Biochemist: How does a nanobody grip a surface that mixes acidic side chains, which favor water, with aromatic rings and methionines, which favor burial? That is the problem at this site on the immunity protein Imm1, from Actinomycetes.

The target sequence is: MESWTLTDGAAPMSADTVTEVLRSRIAAGKLDTWLESASGRSLAVVSNTERAMVMLLEHPGDPGEHAADPGADADGWSDGFELSNGQSDEYPDTDTVPLGEAFRIVRHILATGRPPADAAWVVDR

The starting nanobody is: QLQLVESGGGLVQAGGSMRLSCAASRNIGNYRLGWHRQAPGKQRELVAKIYKGKAEYADSVKGRFTISRDNTKNTVYLQMNSLKVEDTAVYYCAAKYPGLTDDYWGQGTQVTVSS

The predicted pose of the binder on its target:
């Protein structure tokens, strides 16, 4: 099982601890969370408090993979996905997921290395 | 990491058209992509940006310029029609990956519009 670390403060992360860390950070207004694995993978969760963009990079420079919500309004967009430098992003609703689904996906990646088989998932490579 | 190379610039008469290209070194489908320009003595300004199905333009170019992309060629385009002398500038391709703050920039291509 690969080890993961919260980039902010270098705290170790596991499937058992990550949900509460994510909730606590979001409640404190730290809307972007980055995890790094021992093998050089990156996992990002950027929230607007209701939804999150979740992406997985296998190495630096990887176009990556991301969580999707095919049931969301195909024309819908949401904003407020704020990064630590004050940059505010927007995303199509179909490229974000509700927070509960984001937490489920992140836990599964930390536990197994991959998203749940039943999560909608897009490879951007 | 991501490398961007602009081409297509040059000299053109006012009222003419020109298409700029920006070749990327990898898949750009999930990148926020844009064109900026810097005229002599001025600050660099956004001209057009595209992300997913959403394109936006500076007021000064709206209706004359079109940003597009071809993900199979990893290329971003700027079609410039009805060119004016004030469009003279160095044009830069830019990319930003979602969730990241760092921009990737090309070297720029000169566009000169003569009257």
């Amino acid at each position: 099982m690969e080890s993961w670390t919260l980039t902010d403060g270098a705290a170790p992360m596991s499937a058992d601890t990550v949900t509460e860390v994510l909730r606590s950070r979001i409640a404190a207004g730290k809307l972007d969370t980055w995890l790094e694995s021992a093998s050089g993978r990156s996992l990002a969760v950027v929230s607007n408090t209701e939804r999150a963009m979740v992406m997985l990079l296998e190495h630096p420079g990887d176009p990556g993979e991301h969580a999707a919500d095919p049931g969301a309004d195909a024309d819908g967009w949401s904003d407020g996905f704020e990064l630590s430098n004050g940059q505010s992003d927007e995303y199509p609703d179909t490229d974000t997921v509700p927070l509960g689904e984001a937490f489920r996906i992140v836990r599964h990646i930390l536990a197994t290395g991959r998203p749940p088989a039943d999560a909608a998932w897009v490879v951007d490579r | 990491q991501l490398q961007l190379v602009e081409s297509g610039g040059g000299l053109v008469q006012a009222g003419g058209s020109m298409r700029l290209s920006c070749a990327a070194s990898r898949n750009i489908g999930n990148y926020r992509l844009g064109w900026h320009r810097q005229a002599p003595g001025k600050q660099r300004e956004l001209v057009a940006k595209i992300y997913k199905g959403k394109a936006e333009y500076a007021d000064s170019v709206k209706g004359r310029f079109t940003i597009s992309r071809d993900n199979t060629k990893n290329t971003v385009y700027l079609q410039m029609n009805s060119l004016k002398v004030e469009d003279t500038a160095v044009y830069y391709c830019a990319a930003k990956y979602p969730g990241l703050t760092d921009d990737y920039w090309g070297q720029g291509t000169q566009v000169t519009v003569s009257s």

Structural biologist: The structures and the shifts in binding discussed here all come from computation, not experiment. Numbering runs sequentially along each chain, without an antibody scheme.

Biochemist: The first round puts asparagine in place of the binder's Arg32, in CDR1, and valine in place of Pro98, in CDR3. The arginine pairs with the target's Asp89 and hydrogen-bonds to its Glu90 backbone, while the proline rests on its Tyr91.

Structural biologist: The variant ranks far lower than the start, with no reliable placement on the target. Lost charge pairing or a looser CDR3 could be responsible, but this round cannot separate them.

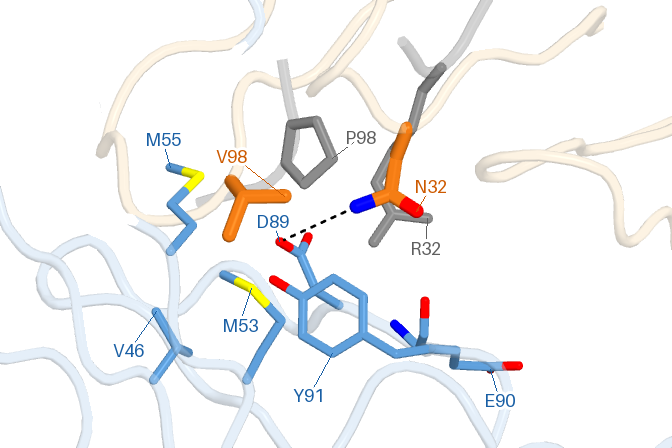
Asn32 and Val98 near the target's Asp89 and Tyr91, with old side chains gray, new ones orange and target residues blue. Here and below, any dashes link polar atoms that lie close in one sampled model; the text follows the consensus of the predictions, so the two can differ.

Biochemist: With those same contacts at stake, what about lysine in place of Arg32 and asparagine in place of Pro98?

Structural biologist: That is a poorer predicted binder. Lys32 keeps only the Glu90 backbone bond, and Asn98 touches the target's Met55 and Tyr91. The nanobody shifts, bringing its Lys49 to the target's Trp77 and Glu90 but taking its Arg26 off Gly61 and Pro63.

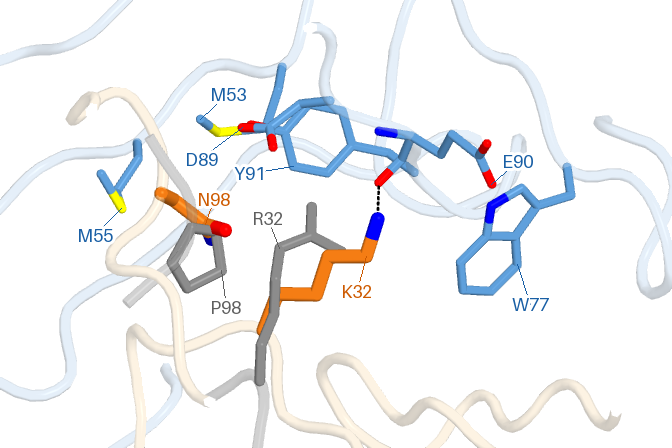
Lys32 and Asn98 with the target's Met55, Glu90 and Tyr91.

Biochemist: And lysine in place of Arg32 alone, opposite Asp89 and Glu90?

Structural biologist: It ranks about level, so the start remains the incumbent. Lysine keeps the Asp89 salt bridge without the backbone bond. This suggests that the previous drop owes more to replacing Pro98.

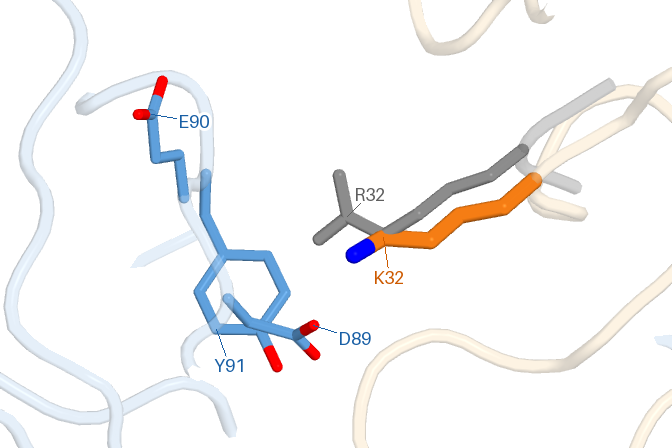
Lys32 beside the target's Asp89, Glu90 and Tyr91.

Biochemist: In CDR3, Leu100 lies against the target's Trp34. How does phenylalanine fare in its place?

Structural biologist: It ranks higher and becomes the incumbent. Phe100 keeps Trp34 and reaches the target's Met55 and Leu57, while its backbone hydrogen-bonds to Gln87. The larger ring probably covers more of this hydrophobic patch.

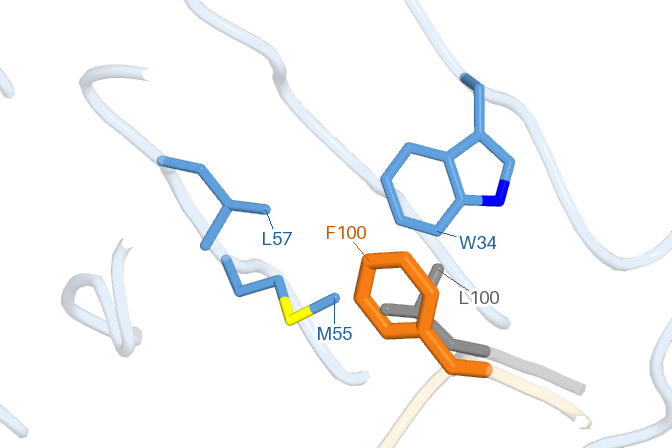
Phe100 with the target's Trp34, Met55 and Leu57.

Biochemist: Next is leucine in place of Pro98, which sits on the target's Tyr91.

Structural biologist: The result is a far poorer predicted binder, with no dependable pose. Leucine is also nonpolar, so proline's contribution may be its compact shape or its restraint of the loop backbone.

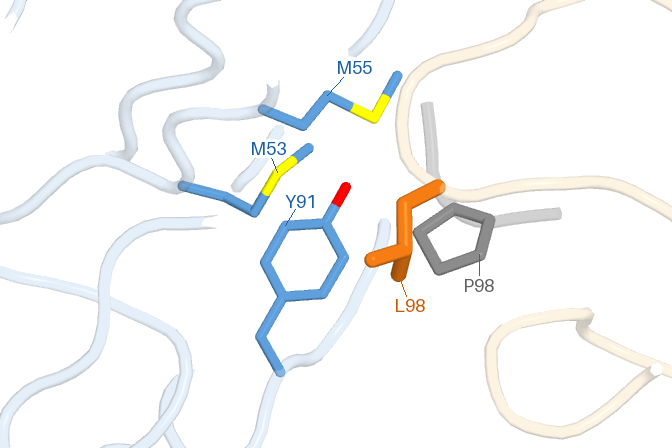
Leu98 near the target's Met53, Met55 and Tyr91.

Biochemist: What about glycine in place of Tyr51, the CDR2 residue that leans on the target's Trp77 and Tyr91?

Structural biologist: That ranks much lower, and the binding arrangement is uncertain. Glycine removes the ring and frees the backbone, and either could be costly.

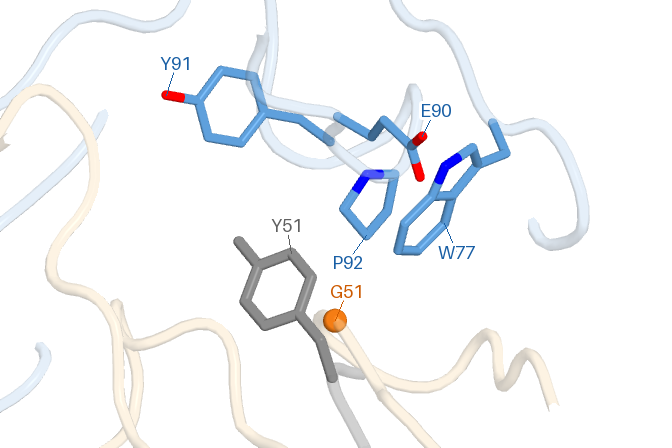
Gly51 with the target's Trp77, Tyr91 and Pro92.

Biochemist: Now take asparagine in place of Arg32 by itself. In the incumbent, the arginine lies along the target's Asp89 and Tyr91 and bonds to the Glu90 backbone.

Structural biologist: It ranks far lower. Asn32 makes no lasting contact, although the binder's Lys96 trades the target's Gln87 for a salt bridge with Asp89. Asparagine seems too short to span the gap.

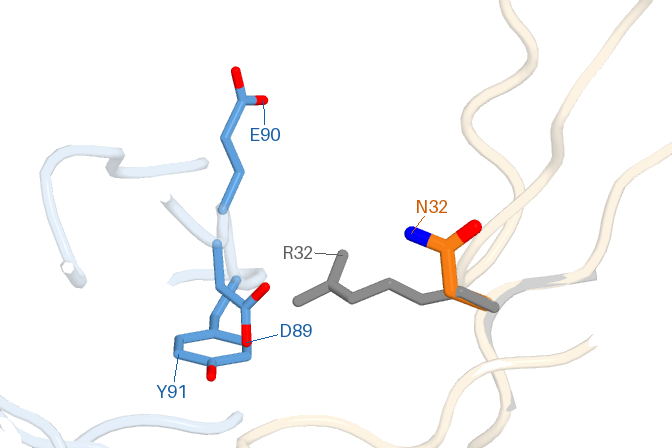
Asn32 opposite the target's Asp89, Glu90 and Tyr91.

Biochemist: Elsewhere in CDR1, suppose aspartate goes in place of Asn27 and serine in place of Asn30. Asn27 only grazes the target's Asp124 and Arg125, and Asn30 rests on Asp124.

Structural biologist: The pair gives a much poorer predicted binder, without a trustworthy pose. A new negative charge near Asp124 might be repelled, but the serine could matter too.

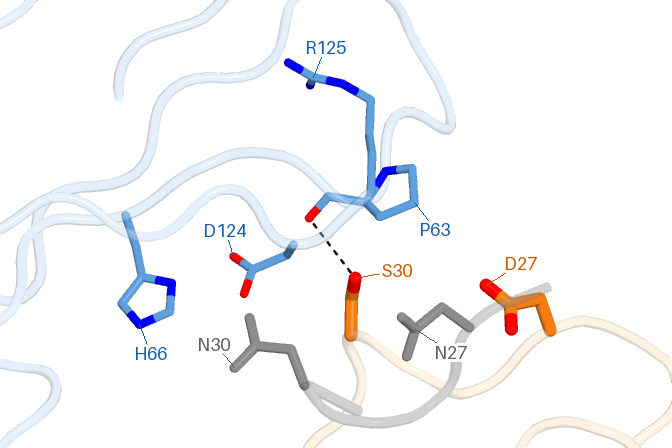
Asp27 and Ser30 near the target's Asp124 and Arg125.

Biochemist: The next round has phenylalanine in place of Arg32, by Asp89, Glu90 and Tyr91, and arginine in place of CDR3's Lys96, which hydrogen-bonds to the target's Gln87.

Structural biologist: This ranks higher, and both edits join Phe100 in the incumbent. Phe32 lies against Asp89 and Tyr91, and Arg96 forms a salt bridge with Asp89, though Asn30 loses its contact with Asp124 and Phe100 its contact with Met55. The edits may divide the work of packing and charge pairing, but neither is tested alone.

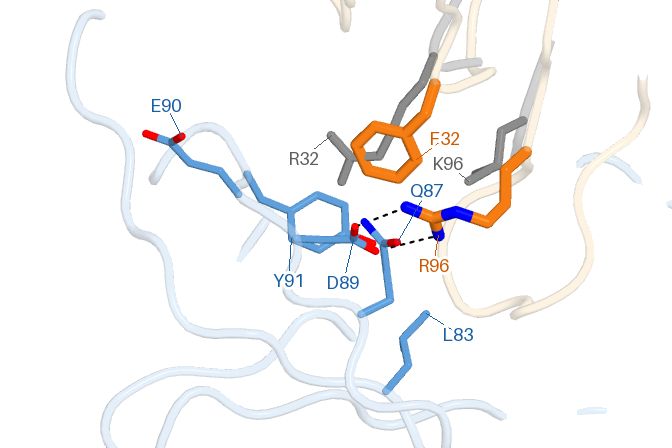
Phe32 and Arg96 with the target's Gln87, Asp89 and Tyr91.

Biochemist: Then comes leucine in place of that Phe32, with arginine in place of Lys52, a CDR2 residue touching the target's Trp77 and Pro92.

Structural biologist: The variant ranks far lower. Leu32 still meets Asp89 and Tyr91, but the pose moves, and Arg52 lies by the target's His66 and pairs with Asp124. The binder's Tyr51 leaves Trp77, and its Lys54 loses a salt bridge to Glu90. Displacing CDR2 probably costs more than the new pairing returns.

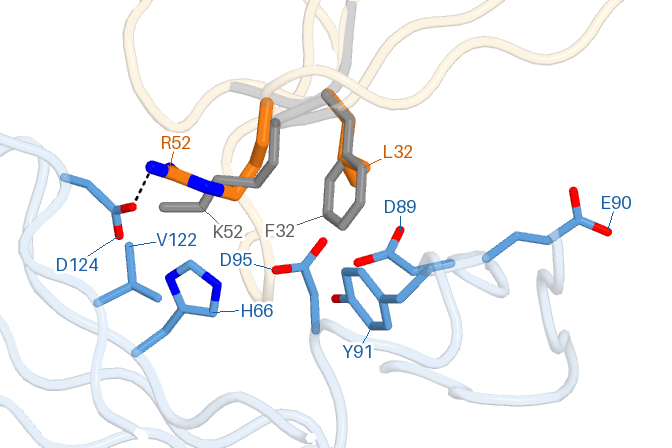
Leu32 and Arg52 with the target's His66, Tyr91 and Asp124, the old binder overlaid on the new pose.

Biochemist: What of isoleucine in place of Pro98, on Tyr91, and glutamate in place of Gly99? That glycine lightly brushes the target's Trp34, Val46, Met53, Leu83 and Tyr91.

Structural biologist: Predicted binding is far poorer, and no convincing pose emerges. A carboxylate would probably fit badly among those largely nonpolar neighbors, though losing the proline could be enough.

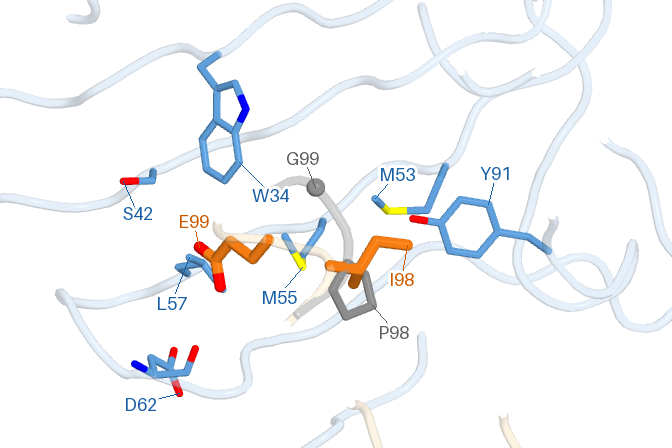
Ile98 and Glu99, overlaid on the earlier pose, near the target's Trp34, Met53 and Tyr91.

Biochemist: Further along CDR3, consider leucine in place of Phe100 and isoleucine in place of Thr101. The ring touches the target's Trp34 and Leu57, and the threonine its Leu83 and Asn85.

Structural biologist: That ranks much lower. Ile101 keeps the threonine's partners, while Leu100 holds only Trp34. This fits the earlier preference for phenylalanine, although isoleucine may add to the loss.

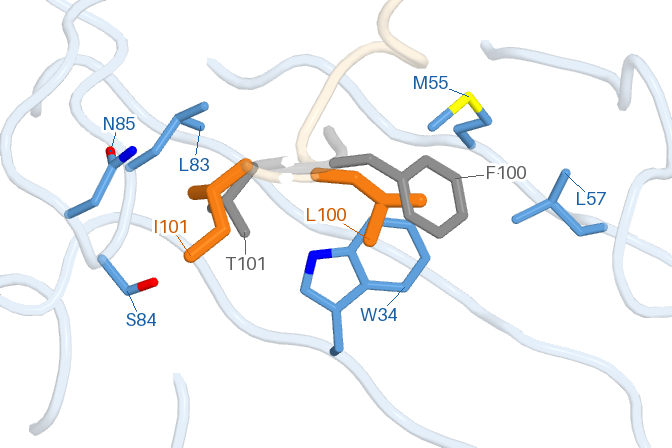
Leu100 and Ile101 with the target's Trp34, Leu57, Leu83 and Asn85.

Biochemist: How about lysine in place of Tyr51 and valine in place of Pro98? Both old residues contact the target's Tyr91, and the tyrosine also meets Trp77.

Structural biologist: It is a far poorer predicted binder that cannot be placed with confidence. Both positions have already been sensitive to single edits, so either could account for it.

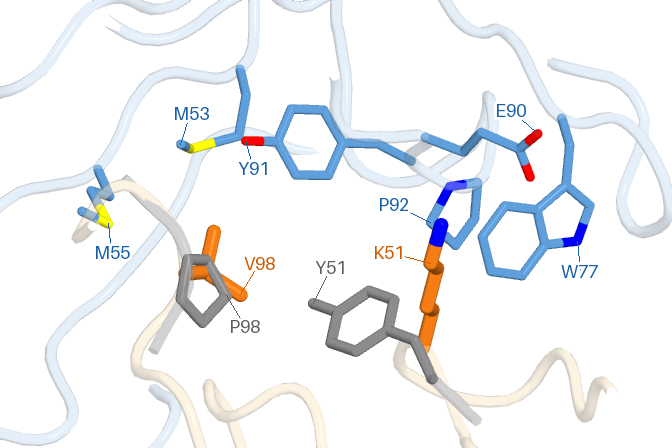
Lys51 and Val98 near the target's Trp77 and Tyr91.

Biochemist: Another round puts histidine in place of Tyr51, by those same rings, and glutamine in place of Tyr97. That CDR3 tyrosine touches the target's Met55 and Pro63 and bonds to the Pro63 backbone.

Structural biologist: It ranks higher, and both edits are carried forward. His51 keeps Trp77, while Gln97 keeps Met55 and hydrogen-bonds to the target's backbone at both Asp62 and Pro63. The binder's Asn27 and Asn30 also gain hydrogen bonds to Asp124. An amide may suit that loop's backbone while a smaller ring suffices at 51, but the credit cannot be divided.

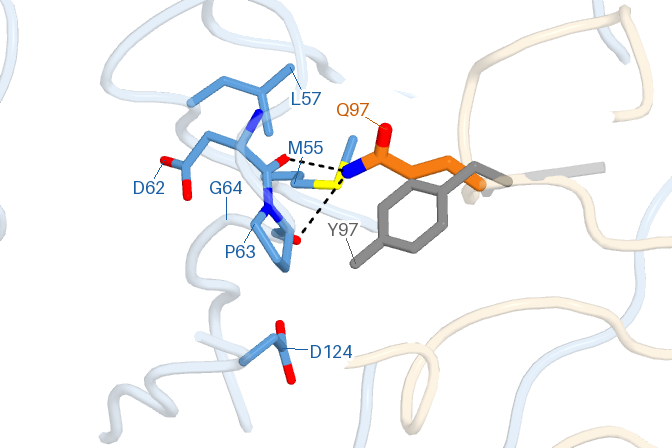
Gln97 with the target's Met55, Asp62 and Pro63.

Biochemist: What follows from arginine in place of Lys54 and leucine in place of Pro98? The lysine lies on the target's Trp77 and pairs with Glu90, and the proline now touches Met53 and Tyr91.

Structural biologist: The design ranks lower. Both new residues keep those partners, but Asn30 loses its hydrogen bond to Asp124, and Gln97 comes off Met55. Contacts at the edited positions don't explain the drop; a change in loop shape might.

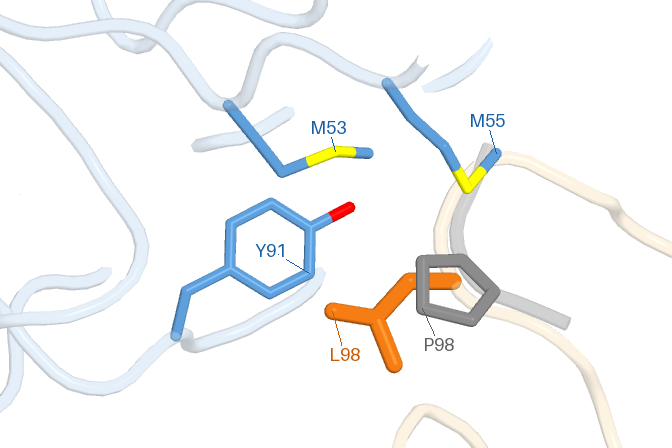
Leu98 beside the target's Met53, Met55 and Tyr91.

Biochemist: And histidine in place of Asn30, which touches and hydrogen-bonds to the target's Asp124?

Structural biologist: The ranking is essentially unchanged, and the incumbent stays. His30 contacts the target's His66, Asp95 and Asp124 without that hydrogen bond, so wider packing may simply offset the loss.

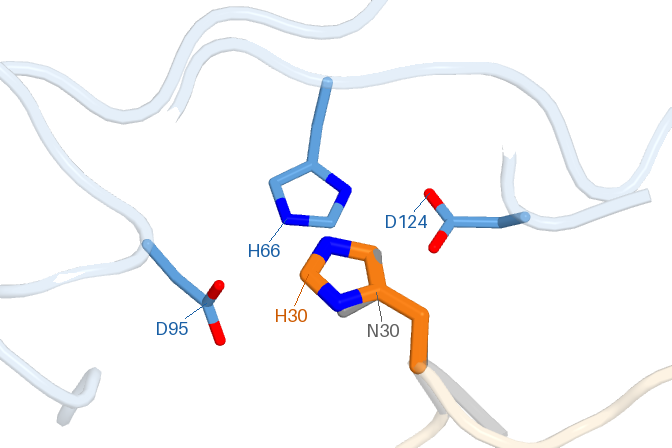
His30 with the target's His66, Asp95 and Asp124.

Biochemist: What about tyrosine in place of Asn30, at that same Asp124 contact?

Structural biologist: It also ranks about the same and is not kept. Tyr30 reaches the histidine's partners plus the target's Met53, and the binder's His51 picks up Tyr91. More contact does not bring better predicted binding here.

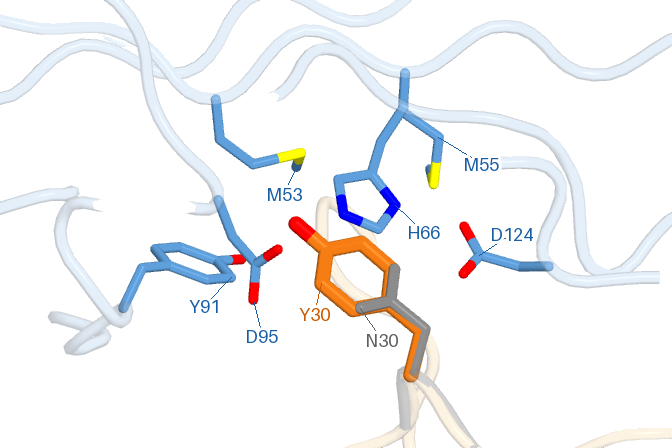
Tyr30 with the target's Met53, His66, Asp95 and Asp124.

Biochemist: Which design is best overall?

Structural biologist: The incumbent carrying Phe32, His51, Arg96, Gln97 and Phe100. It is a far better predicted binder than the start, and its interface is modelled with confidence.

Its sequence is: QLQLVESGGGLVQAGGSMRLSCAASRNIGNYFLGWHRQAPGKQRELVAKIHKGKAEYADSVKGRFTISRDNTKNTVYLQMNSLKVEDTAVYYCAARQPGFTDDYWGQGTQVTVSS

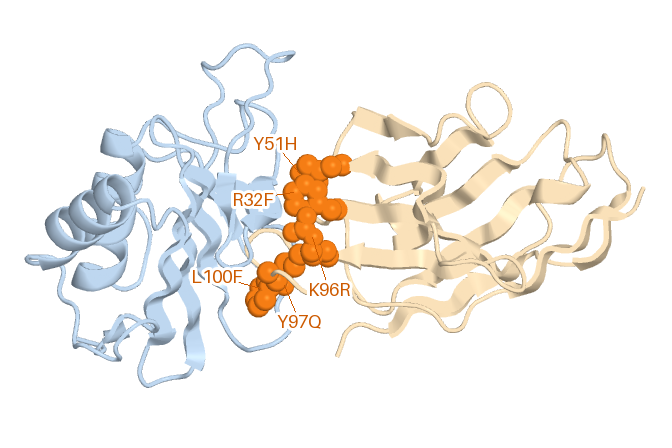
The whole final complex, with the target pale blue, the binder pale orange and side chains that differ from the start as orange spheres.

Biochemist: So what does this target want from a binder?

Structural biologist: The predictions favor rings against its nonpolar surfaces, with positive charges beside its acids. That means phenylalanine at binder position 100 for the target's Trp34 and Leu57, and a ring at 51 for Trp77. Phenylalanine at 32 together with arginine at 96 serves Tyr91 and Asp89. Glutamine at 97, favored alongside histidine at 51, bonds to the target's loop backbone, while lysines at 52 and 54 pair with Asp95 and Glu90. Position 30 accepts asparagine, histidine or tyrosine about equally.

They also favor keeping Pro98, since every variant replacing it ranks lower, and probably Gly99, though it is never changed alone. They argue against a short polar side chain at 32 and against losing the ring at 51. More tentatively, they disfavor acids at 27 or 99, and new salt bridges that come at the price of CDR2's contacts with Trp77 and Glu90.